The surface covered by the binder lay near the C-terminus of DNA polymerase III subunit chi from an Acidobacteriota bacterium, where an arginine-rich helix runs beside a β-strand. The binder was a 67-residue miniprotein. All structures were computed, and the effect of each substitution was inferred from the modelled interface rather than measured.

Target sequence: MSSCIFHDTGAERRDPCLFGIVESALSRRERVLIYADGEARAADIDRMLWVLKQESFLPHRVMREEDRDAEIPVAIVTVEINPAQAGILIADGHCGLDFAVRFRVIHEFVTRTSPGVHQACRERYRAYRSRQVAVEHLREG

Starting binder: QSRINIMLDIADQYLKEQGKDYAVVFQRIKNGILLFLLDENGEEKQAVLAYSMSDEEIREAVKKALQ

Predicted complex (target, then binder):
């Protein structure tokens, strides 16, 4: 069963929200696919992720016989491919529904702005529900 | 999540029986969920569903929201 979460953010909070989803997935060693809206946006996201990787905490733990330091693969695409074999989709751009529903968890974004954007989100809500995807609206801040 | 999915399915089935074309979206709240019933024109109806509700109580809550 797929589930979709629509993150309802202000415009300034959208990128921090995306970053937090990636960071949370990395902490769980889960693979993530980010579908970006165009090459310029993909490049911006890529730069953010390099900052995230470099800001990873330095462990001060007593050494254990097993260390878990492998990074979860994060793929950024502008076409409908899943090279990371990810179970988590971050739909920063609006990919096709047939592609999105292949993922166990789908993250979408809602901007609290114009009625036109609001209407497009409603159409996408309906599309997910028609595929039996549970749709959660999560107000962020 | 499985309880929420059951509740969503009950709401979807009731709406289908009534010939209503609403998208069902939810938010988590204490002891249940807040349903949003969204039509294509932007009109919104809401129902509060407690996790403890029976199937019949869920259907009744959706019915009341449509009035």
């Amino acid at each position: 069963m797929s589930s979709c979460i629509f993150h309802d953010t202000g415009a300034e909070r959208r990128d921090p929200c995306l970053f937090g989803i990636v960071e949370s997935a990395l902490s769980r060693r889960e693979r993530v696919l980010i579908y970006a809206d165009g090459e310029a946006r993909a490049a911006d996201i890529d730069r953010m992720l390099w900052v995230l990787k470099q800001e990873s905490f330095l462990p001060h733990r007593v050494m254990r016989e097993e260390d878990r330091d492998a990074e979860i693969p994060v793929a950024i695409v502008t076409v409908e491919i899943n090279p990371a074999q990810a179970g988590i989709l971050i739909a920063d751009g609006h990919c096709g529904l047939d592609f999105a529903v292949r993922f166990r968890v789908i993250h979408e974004f809602v901007t609290r702005t114009s009625p036109g954007v609001h209407q497009a989100c409603r159409e996408r809500y309906r599309a997910y529900r028609s595929r039996q995807v549970a749709v959660e609206h999560l107000r962020e801040g | 999540q499985s309880r929420i999915n059951i509740m969503l399915d009950i709401a979807d089935q009731y709406l289908k029986e009534q010939g209503k074309d609403y998208a069902v979206v939810f938010q988590r709240i204490k002891n249940g969920i807040l349903l949003f019933l969204l039509d294509e024109n932007g009109e919104e109806k809401q129902a509060v569903l407690a996790y403890s509700m029976s199937d019949e109580e869920i259907r009744e809550a959706v019915k009341k929201a449509l009035q």

In the starting model, the binder's first strand paired with the target's strand at Val135 and His137. Its first helix, a loop and its strands also met Arg122, Tyr125, Arg126 and Arg129 on the target's helix. Each trial altered the baseline, meaning the best design up to that point, and was compared with it.

## Trial 1: Gln27Tyr and Leu38Phe

Gln27, in the binder's first strand, rested against the target's His137, while Leu38, in the second strand, lay on the target's Arg122 and Tyr125. With Gln27Tyr and Leu38Phe, the design was predicted to bind far more loosely than the baseline. No reliable binding arrangement emerged. Either aromatic ring may have crowded the interface, but the trial could not separate them, and both were discarded.

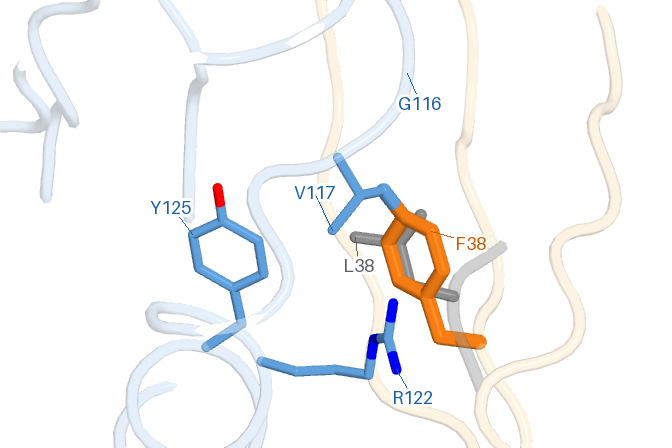
Leu38Phe near the target's Val117, Arg122 and Tyr125, with the old side chain gray, the new one orange and target residues blue. Only one of the repeated predictions is pictured each time, with dashes for its possible hydrogen bonds; some don't hold up in repeat predictions, and the text doesn't count them.

## Trial 2: Asp12Glu

Asp12Glu lengthened an acidic side chain in the binder's first helix that formed a salt bridge with the target's Arg129. The modelled outcome was binding about on par with the baseline. Glutamate kept the bridge, while several backbone hydrogen bonds elsewhere were lost or rearranged. The flexible arginine could apparently reach either acid. Asp12 stayed.

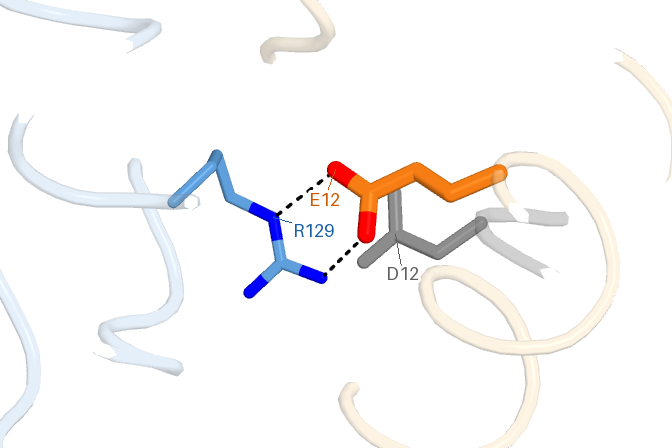
Asp12Glu beside the target's Arg129.

## Trial 3: Phe36Leu

Phe36, in the binder's second strand, had no steady contact with the target. Phe36Leu improved the predicted affinity. The leucine touched the target's Val117, and new salt bridges joined binder Asp9 to target Arg129 and binder Asp21 to target Arg122, although some backbone hydrogen bonds disappeared. The smaller hydrophobic side chain may have let the binder settle more favorably. This design became the baseline.

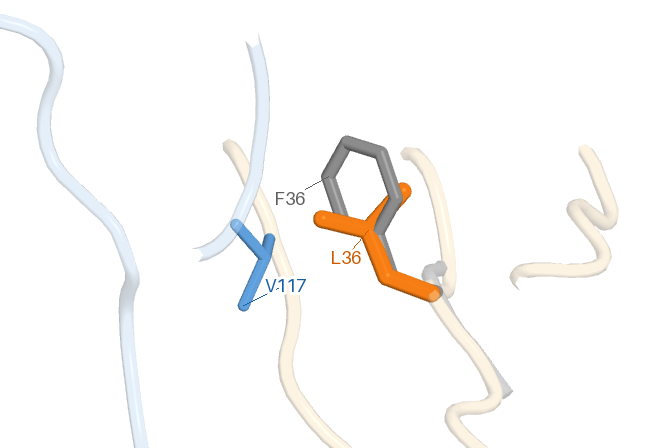
Phe36Leu next to the target's Val117.

## Trial 4: Leu38Ile

The binder's Leu38 now lay against the target's Val117 and Tyr125 and made a backbone hydrogen bond with its Arg122. When Leu38Ile was evaluated, the resulting binder was predicted to be tighter than the baseline. Isoleucine kept the hydrogen bond and the Tyr125 contact, and exchanged Val117 for packing against Arg122. The two residues are isomers, so shape was the likely cause: isoleucine branches at the β-carbon, which suits a strand and puts bulk nearer the backbone. Ile38 joined Leu36 in the baseline.

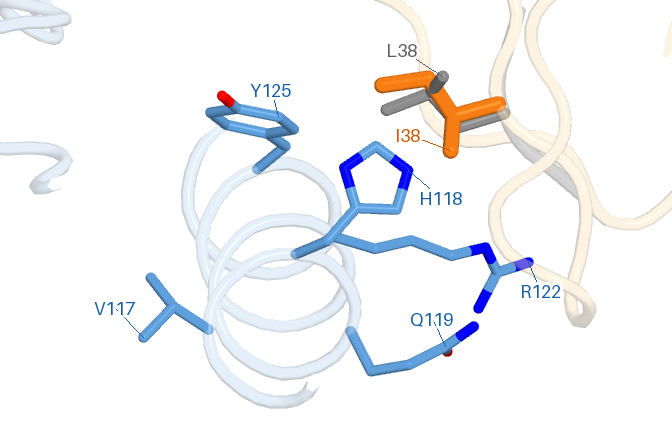
Leu38Ile among the target's Val117, His118, Gln119, Arg122 and Tyr125.

## Trial 5: Asp21Asn

Asp21Asn removed the charge from a binder loop residue that formed salt bridges with the target's Arg122 and Arg126, plus a backbone hydrogen bond with Arg122. The prediction was looser binding than the baseline. Asparagine hydrogen-bonded to Arg126, but the bridges were gone. Despite some new contacts elsewhere, binder Leu8 and Asp9 also lost their hold on the target. A neutral amide was probably a poor substitute for an acid between positive charges, and Asp21 was retained.

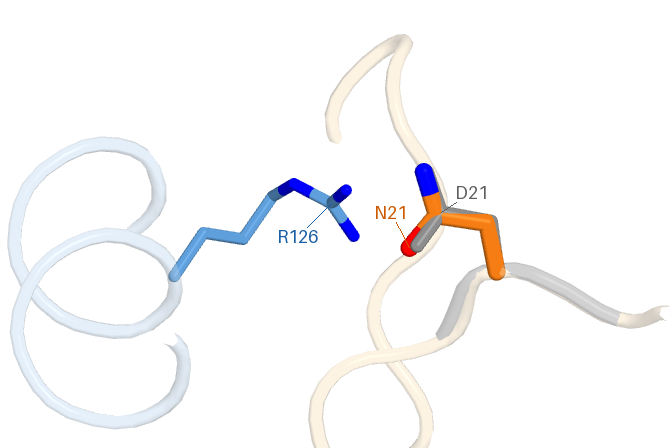
Asp21Asn near the target's Arg126, with the old binder laid onto the new pose.

## Trial 6: Ile38Thr

The binder's Ile38 nestled against the target's Arg122 and Tyr125. Ile38Thr greatly weakened the computed affinity. Threonine kept the Arg122 contacts but no longer reached Tyr125, and binder Val25 lost touch with target Glu136 and His137. Since threonine is also β-branched, branching alone was evidently insufficient, and the site seemed to need nonpolar bulk too. The baseline was unchanged.

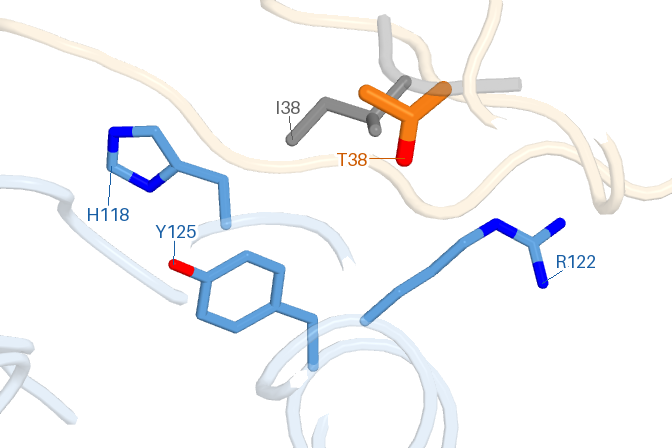
Ile38Thr beside the target's His118, Arg122 and Tyr125.

## Trial 7: Ala23Lys and Gln27Asp

In the binder's first strand, Ala23 sat against the target's Tyr125 and Arg126, and Gln27 both touched and hydrogen-bonded to the target's His137. The design carrying Ala23Lys and Gln27Asp was expected to bind much more loosely than the baseline. It could not be placed on the target with confidence. Lysine may have brought unwelcome bulk and positive charge near Arg126, or the short aspartate may have failed to reach His137. Neither could be singled out, and neither was kept.

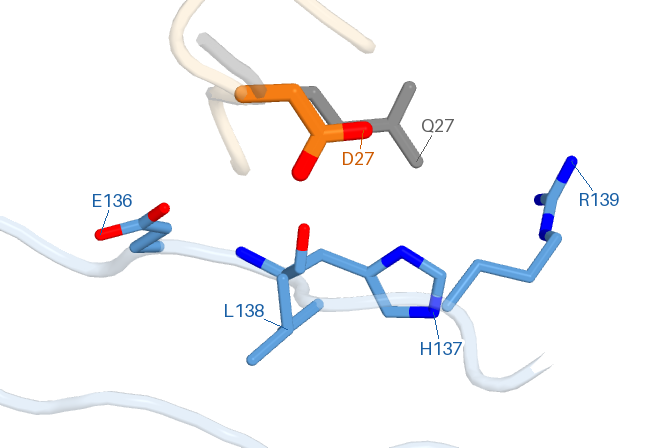
Gln27Asp near the target's Glu136, His137 and Arg139, with the variant laid onto the earlier design's pose.

## Trial 8: Phe26Tyr and Gln27Pro

Phe26Tyr and Gln27Pro altered the binder's pairing strand. Phe26 covered the target's Ala134, Val135 and Glu136 and made backbone-to-backbone hydrogen bonds with Val135 and His137, while Gln27 engaged the same histidine. The modelled result was far looser binding than the baseline, with no dependable docked structure. Proline lacks an amide hydrogen and tends to distort strands, making it a plausible cause, but tyrosine's added hydroxyl was not tested alone. Both were dropped.

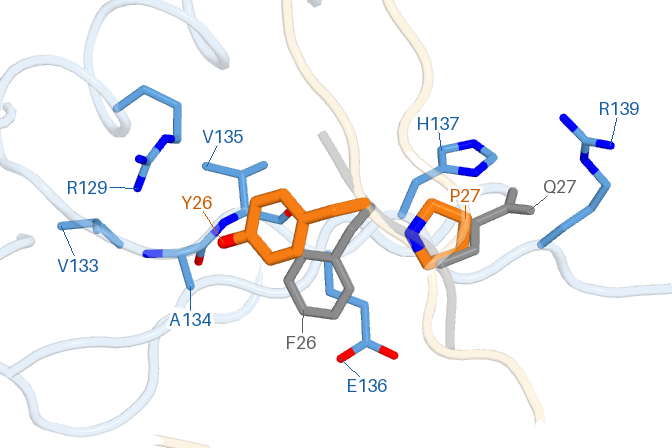
Phe26Tyr and Gln27Pro along the target's Val133 to His137, with the variant laid onto the earlier design's pose.

## Trial 9: Asp9Asn

Asp9, in the binder's first helix, formed a salt bridge with the target's Arg129. Asp9Asn left the predicted affinity essentially as it was. A hydrogen bond to the same arginine replaced the bridge. Charge seemed to matter less here than at position 21, perhaps because binder Asp12 also paired with Arg129. Asp9 remained in the baseline.

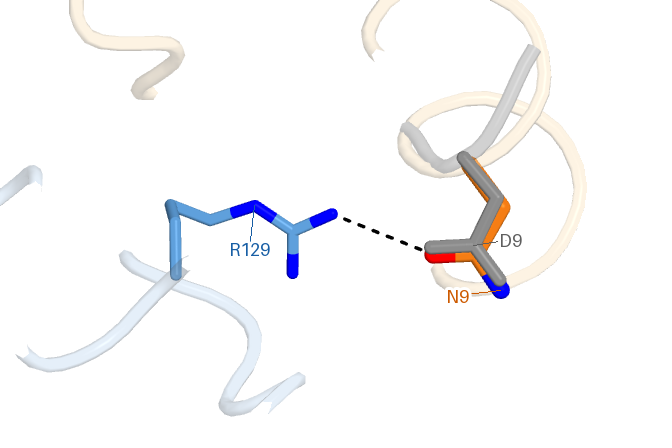
Asp9Asn beside the target's Arg129.

## Trial 10: Leu8Met

Leu8, also in the binder's first helix, leaned on the target's Arg129 and Ala134. The Leu8Met design was predicted to be a looser binder than the baseline. Methionine still touched Arg129 and added a backbone hydrogen bond there, but it lost Ala134, and binder Val25 lost target Glu136. A flexible, unbranched chain probably filled the space between the target's helix and strand less well. Leu8 was kept.

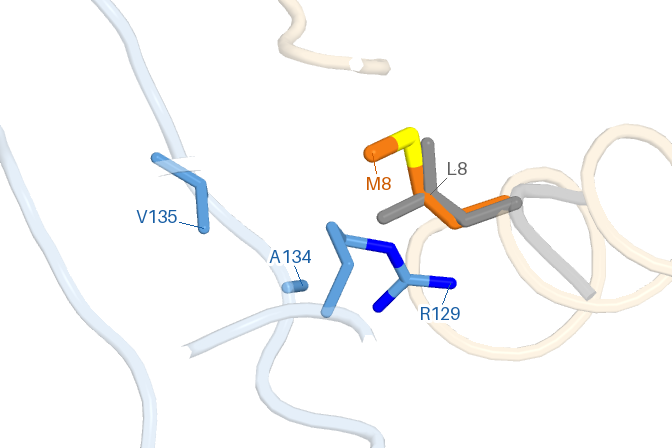
Leu8Met near the target's Arg129, Ala134 and Val135.

## Trial 11: Leu8Gln

Leu8Gln put a polar amide at the same binder position, where leucine spanned the target's Arg129 and Ala134. The computed outcome was weaker binding than the baseline. Glutamine stayed against Arg129 and hydrogen-bonded to the backbone of target Val135, while binder Asn5 took over contact with Ala134. As with methionine, position 8 left Ala134 and binder Val25 left target Glu136. New hydrogen bonds apparently could not repay the loss of leucine's fit, and the substitution was set aside.

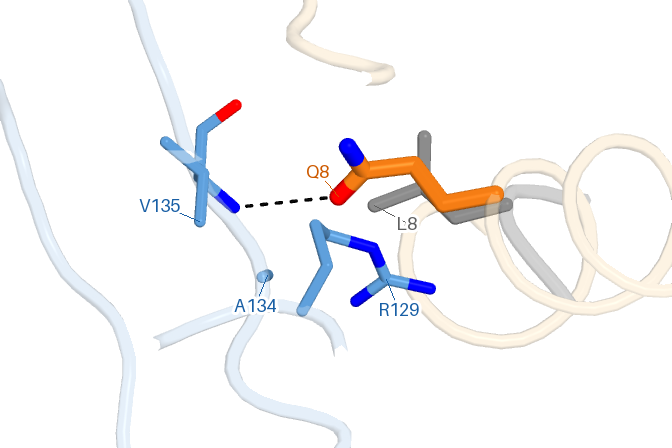
Leu8Gln near the target's Arg129, Ala134 and Val135.

## Trial 12: Val25Phe

Val25, in the binder's first strand, touched both the target's helix, at Tyr125, and its strand, at Val135, Glu136 and His137. Val25Phe sharply reduced the predicted affinity, and the modelling found no convincing complex. A valine so closely surrounded probably left no room for a phenyl ring, which would have pushed the paired strands apart. Val25 stayed.

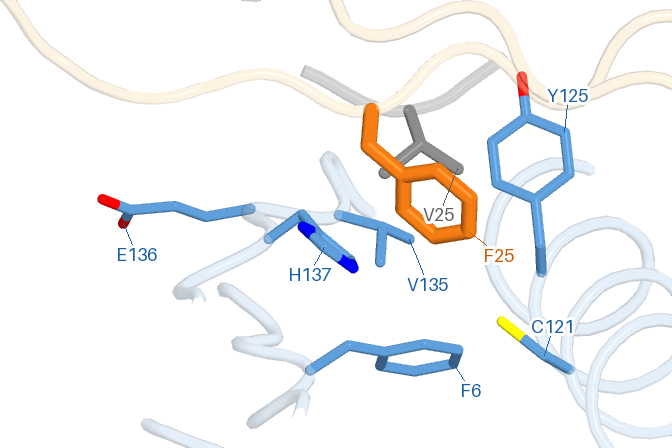
Val25Phe among the target's Phe6, Cys121, Tyr125, Val135, Glu136 and His137.

## Trial 13: Phe26Leu

Phe26Leu on its own replaced the binder's ring over the target's Ala134, Val135 and Glu136. The resulting binder was predicted to be far looser than the baseline. The backbone hydrogen bonds between the strands survived, as did contact with Val135 and Glu136. However, leucine missed Ala134, and binder Gln27 lost its hydrogen bond to target His137. Strand pairing alone thus seemed insufficient, with the broad ring probably needed to cover and steady it. Phe26 was retained.

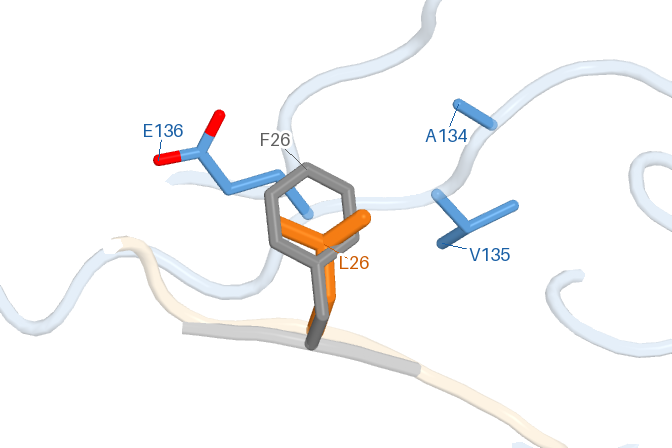
Phe26Leu over the target's Ala134, Val135 and Glu136.

## Trial 14: Glu40Gln

Glu40Gln neutralized a binder loop residue that only grazed the target's Arg122. The prediction put binding roughly level with the baseline. Glutamine brushed the target's Gln119 and Arg122 without engaging either firmly. A charge this peripheral probably contributed little, and the baseline kept Glu40.

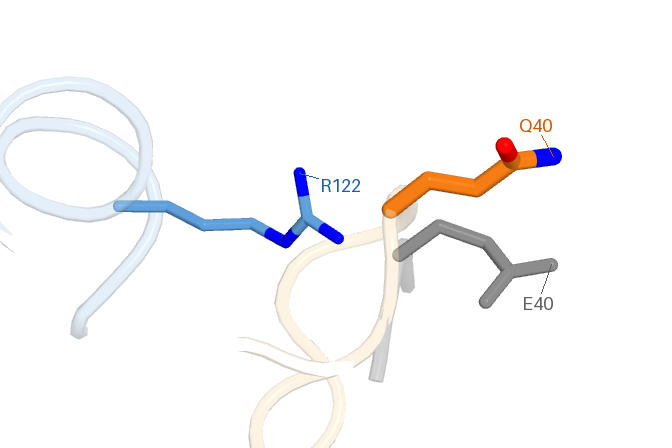
Glu40Gln near the target's Arg122.

## Trial 15: Asp9Arg

Asp9Arg reversed the charge of the binder residue that bridged to the target's Arg129. The substitution left the modelled affinity about the same. The new arginine made no lasting target contact, and binder Leu8, Phe26 and Ile38 lost contact with target Arg129, Ala134 and Tyr125, respectively. The contacts did not explain why these losses cost so little. Together with Asp9Asn, the result suggested that this salt bridge was dispensable. Asp9 nevertheless stayed, as nothing was gained.

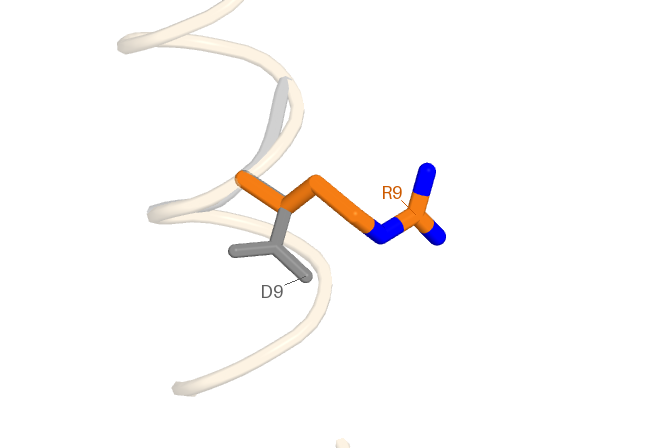
Asp9Arg with the old binder laid onto the new pose and no target residue close enough to be drawn.

## Trial 16: Arg28Ile and Ile38Leu

Arg28, in the binder's first strand, lay against the target's Glu136 and formed a salt bridge with it, while Ile38 rested on the target's Arg122 and Tyr125. With Arg28Ile and Ile38Leu together, binding was predicted to be much looser than for the baseline. Ile28 scarcely reached Glu136, and Leu38 gave up packing against Arg122. Binder Val25 and Gln27 also lost contacts along the target's strand. Trial 4 had already favored isoleucine over leucine, and the missing bridge may have deepened the loss, though Arg28Ile was not tested alone. Neither was carried forward.

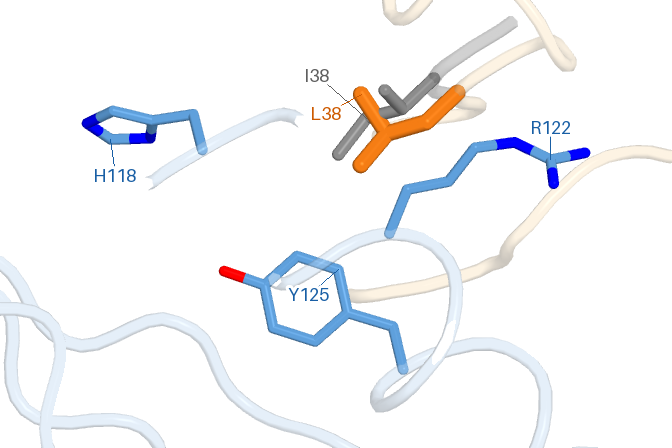
Ile38Leu beside the target's His118, Arg122 and Tyr125.

## Trial 17: Ala23Tyr

Ala23Tyr enlarged the binder's small methyl side chain that sat against the target's Tyr125 and Arg126. The computed outcome was far weaker binding than the baseline, and the binder's placement became unreliable. The strand probably passed too close to the target's helix to admit a ring. Crowding would also fit the earlier design containing Ala23Lys. Ala23 was kept.

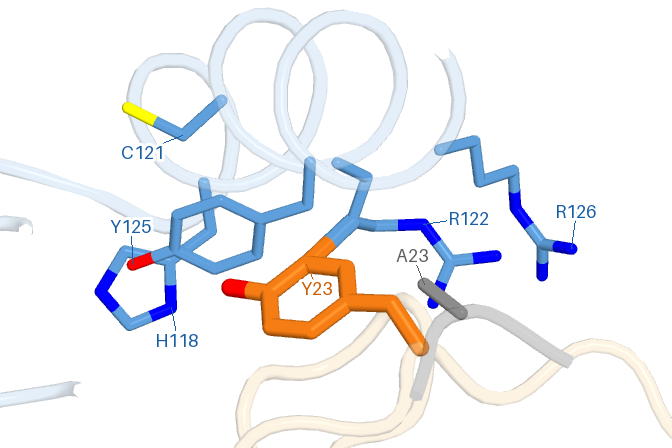
Ala23Tyr among the target's His118, Cys121, Arg122, Tyr125 and Arg126.

## Trial 18: Ile38Lys

The binder's Ile38 offered a compact nonpolar surface to the target's Arg122 and Tyr125. Ile38Lys greatly lowered the expected affinity. Lysine preserved the backbone hydrogen bond with Arg122 and the contact with Tyr125, but no longer packed against Arg122. Its positive charge beside the arginine and its lack of a branch were both plausible liabilities. Ile38 remained.

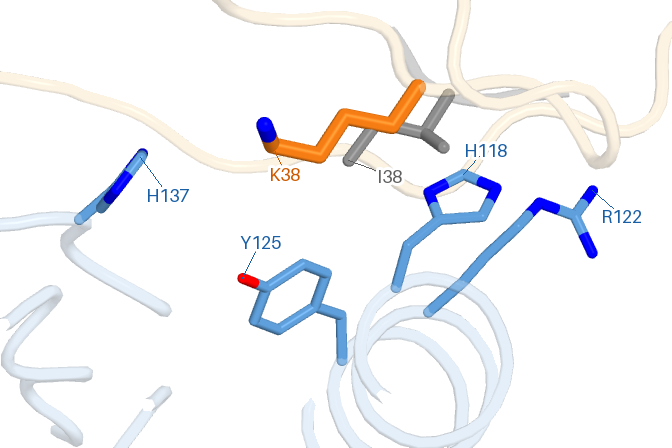
Ile38Lys near the target's His118, Arg122, Tyr125 and His137.

## Trial 19: Gln1Met and Asp21Glu

The binder's N-terminal Gln1 only skimmed the target's Ser3 and Ala134, while its Asp21 bridged to the target's Arg122 and Arg126. The design with Gln1Met and Asp21Glu was predicted to bind more tightly than the baseline. Met1 remained just as peripheral. Glu21 gave up the salt bridge with Arg122, kept the one with Arg126 and made backbone hydrogen bonds with both. Binder Tyr22 also gained a backbone hydrogen bond with Arg126. The longer acid may have seated the loop better, but neither substitution was isolated, so the credit belonged to the pair. Both were carried forward.

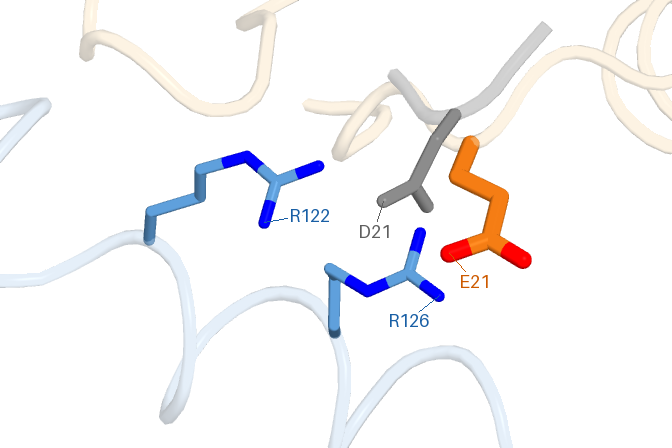
Asp21Glu beside the target's Arg122 and Arg126.

## The resulting design

The best design combined Gln1Met, Asp21Glu, Phe36Leu and Leu38Ile. It was predicted to bind far better than the starting binder, and its interface was modelled with confidence.

Final binder: MSRINIMLDIADQYLKEQGKEYAVVFQRIKNGILLLLIDENGEEKQAVLAYSMSDEEIREAVKKALQ

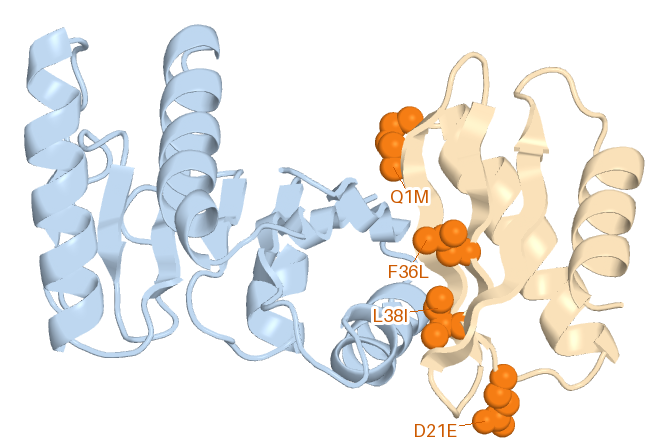
The final complex, with the target pale blue, the binder pale orange and side chains that differ from the start shown as orange spheres.

## What the predictions favored

The predictions favored a binder strand paired with the target's Val135 and His137 and fitted closely against the neighboring helix. Along that strand, they preferred a small Ala23 against target Tyr125 and Arg126, a compact Val25 between helix and strand, and an aromatic Phe26 over target Ala134 to Glu136. Binder Gln27 and Arg28 supplied polar partners for target His137 and Glu136, though they were changed only alongside other residues.

Around this core, branched hydrophobic side chains fared best. Leucine was preferred at binder position 8, against target Arg129 and Ala134, and it outperformed phenylalanine at position 36. Isoleucine was preferred at position 38, beside target Arg122. Among the charges tested alone, the acid at binder position 21, facing target Arg126, mattered most. Position 12 accepted either acid, and the charges at positions 9 and 40 were dispensable.

The predictions argued against bulky rings at binder positions 23 and 25, leucine in place of the ring at 26, methionine or glutamine at 8, a neutral amide at 21, and polar or positively charged side chains at 38.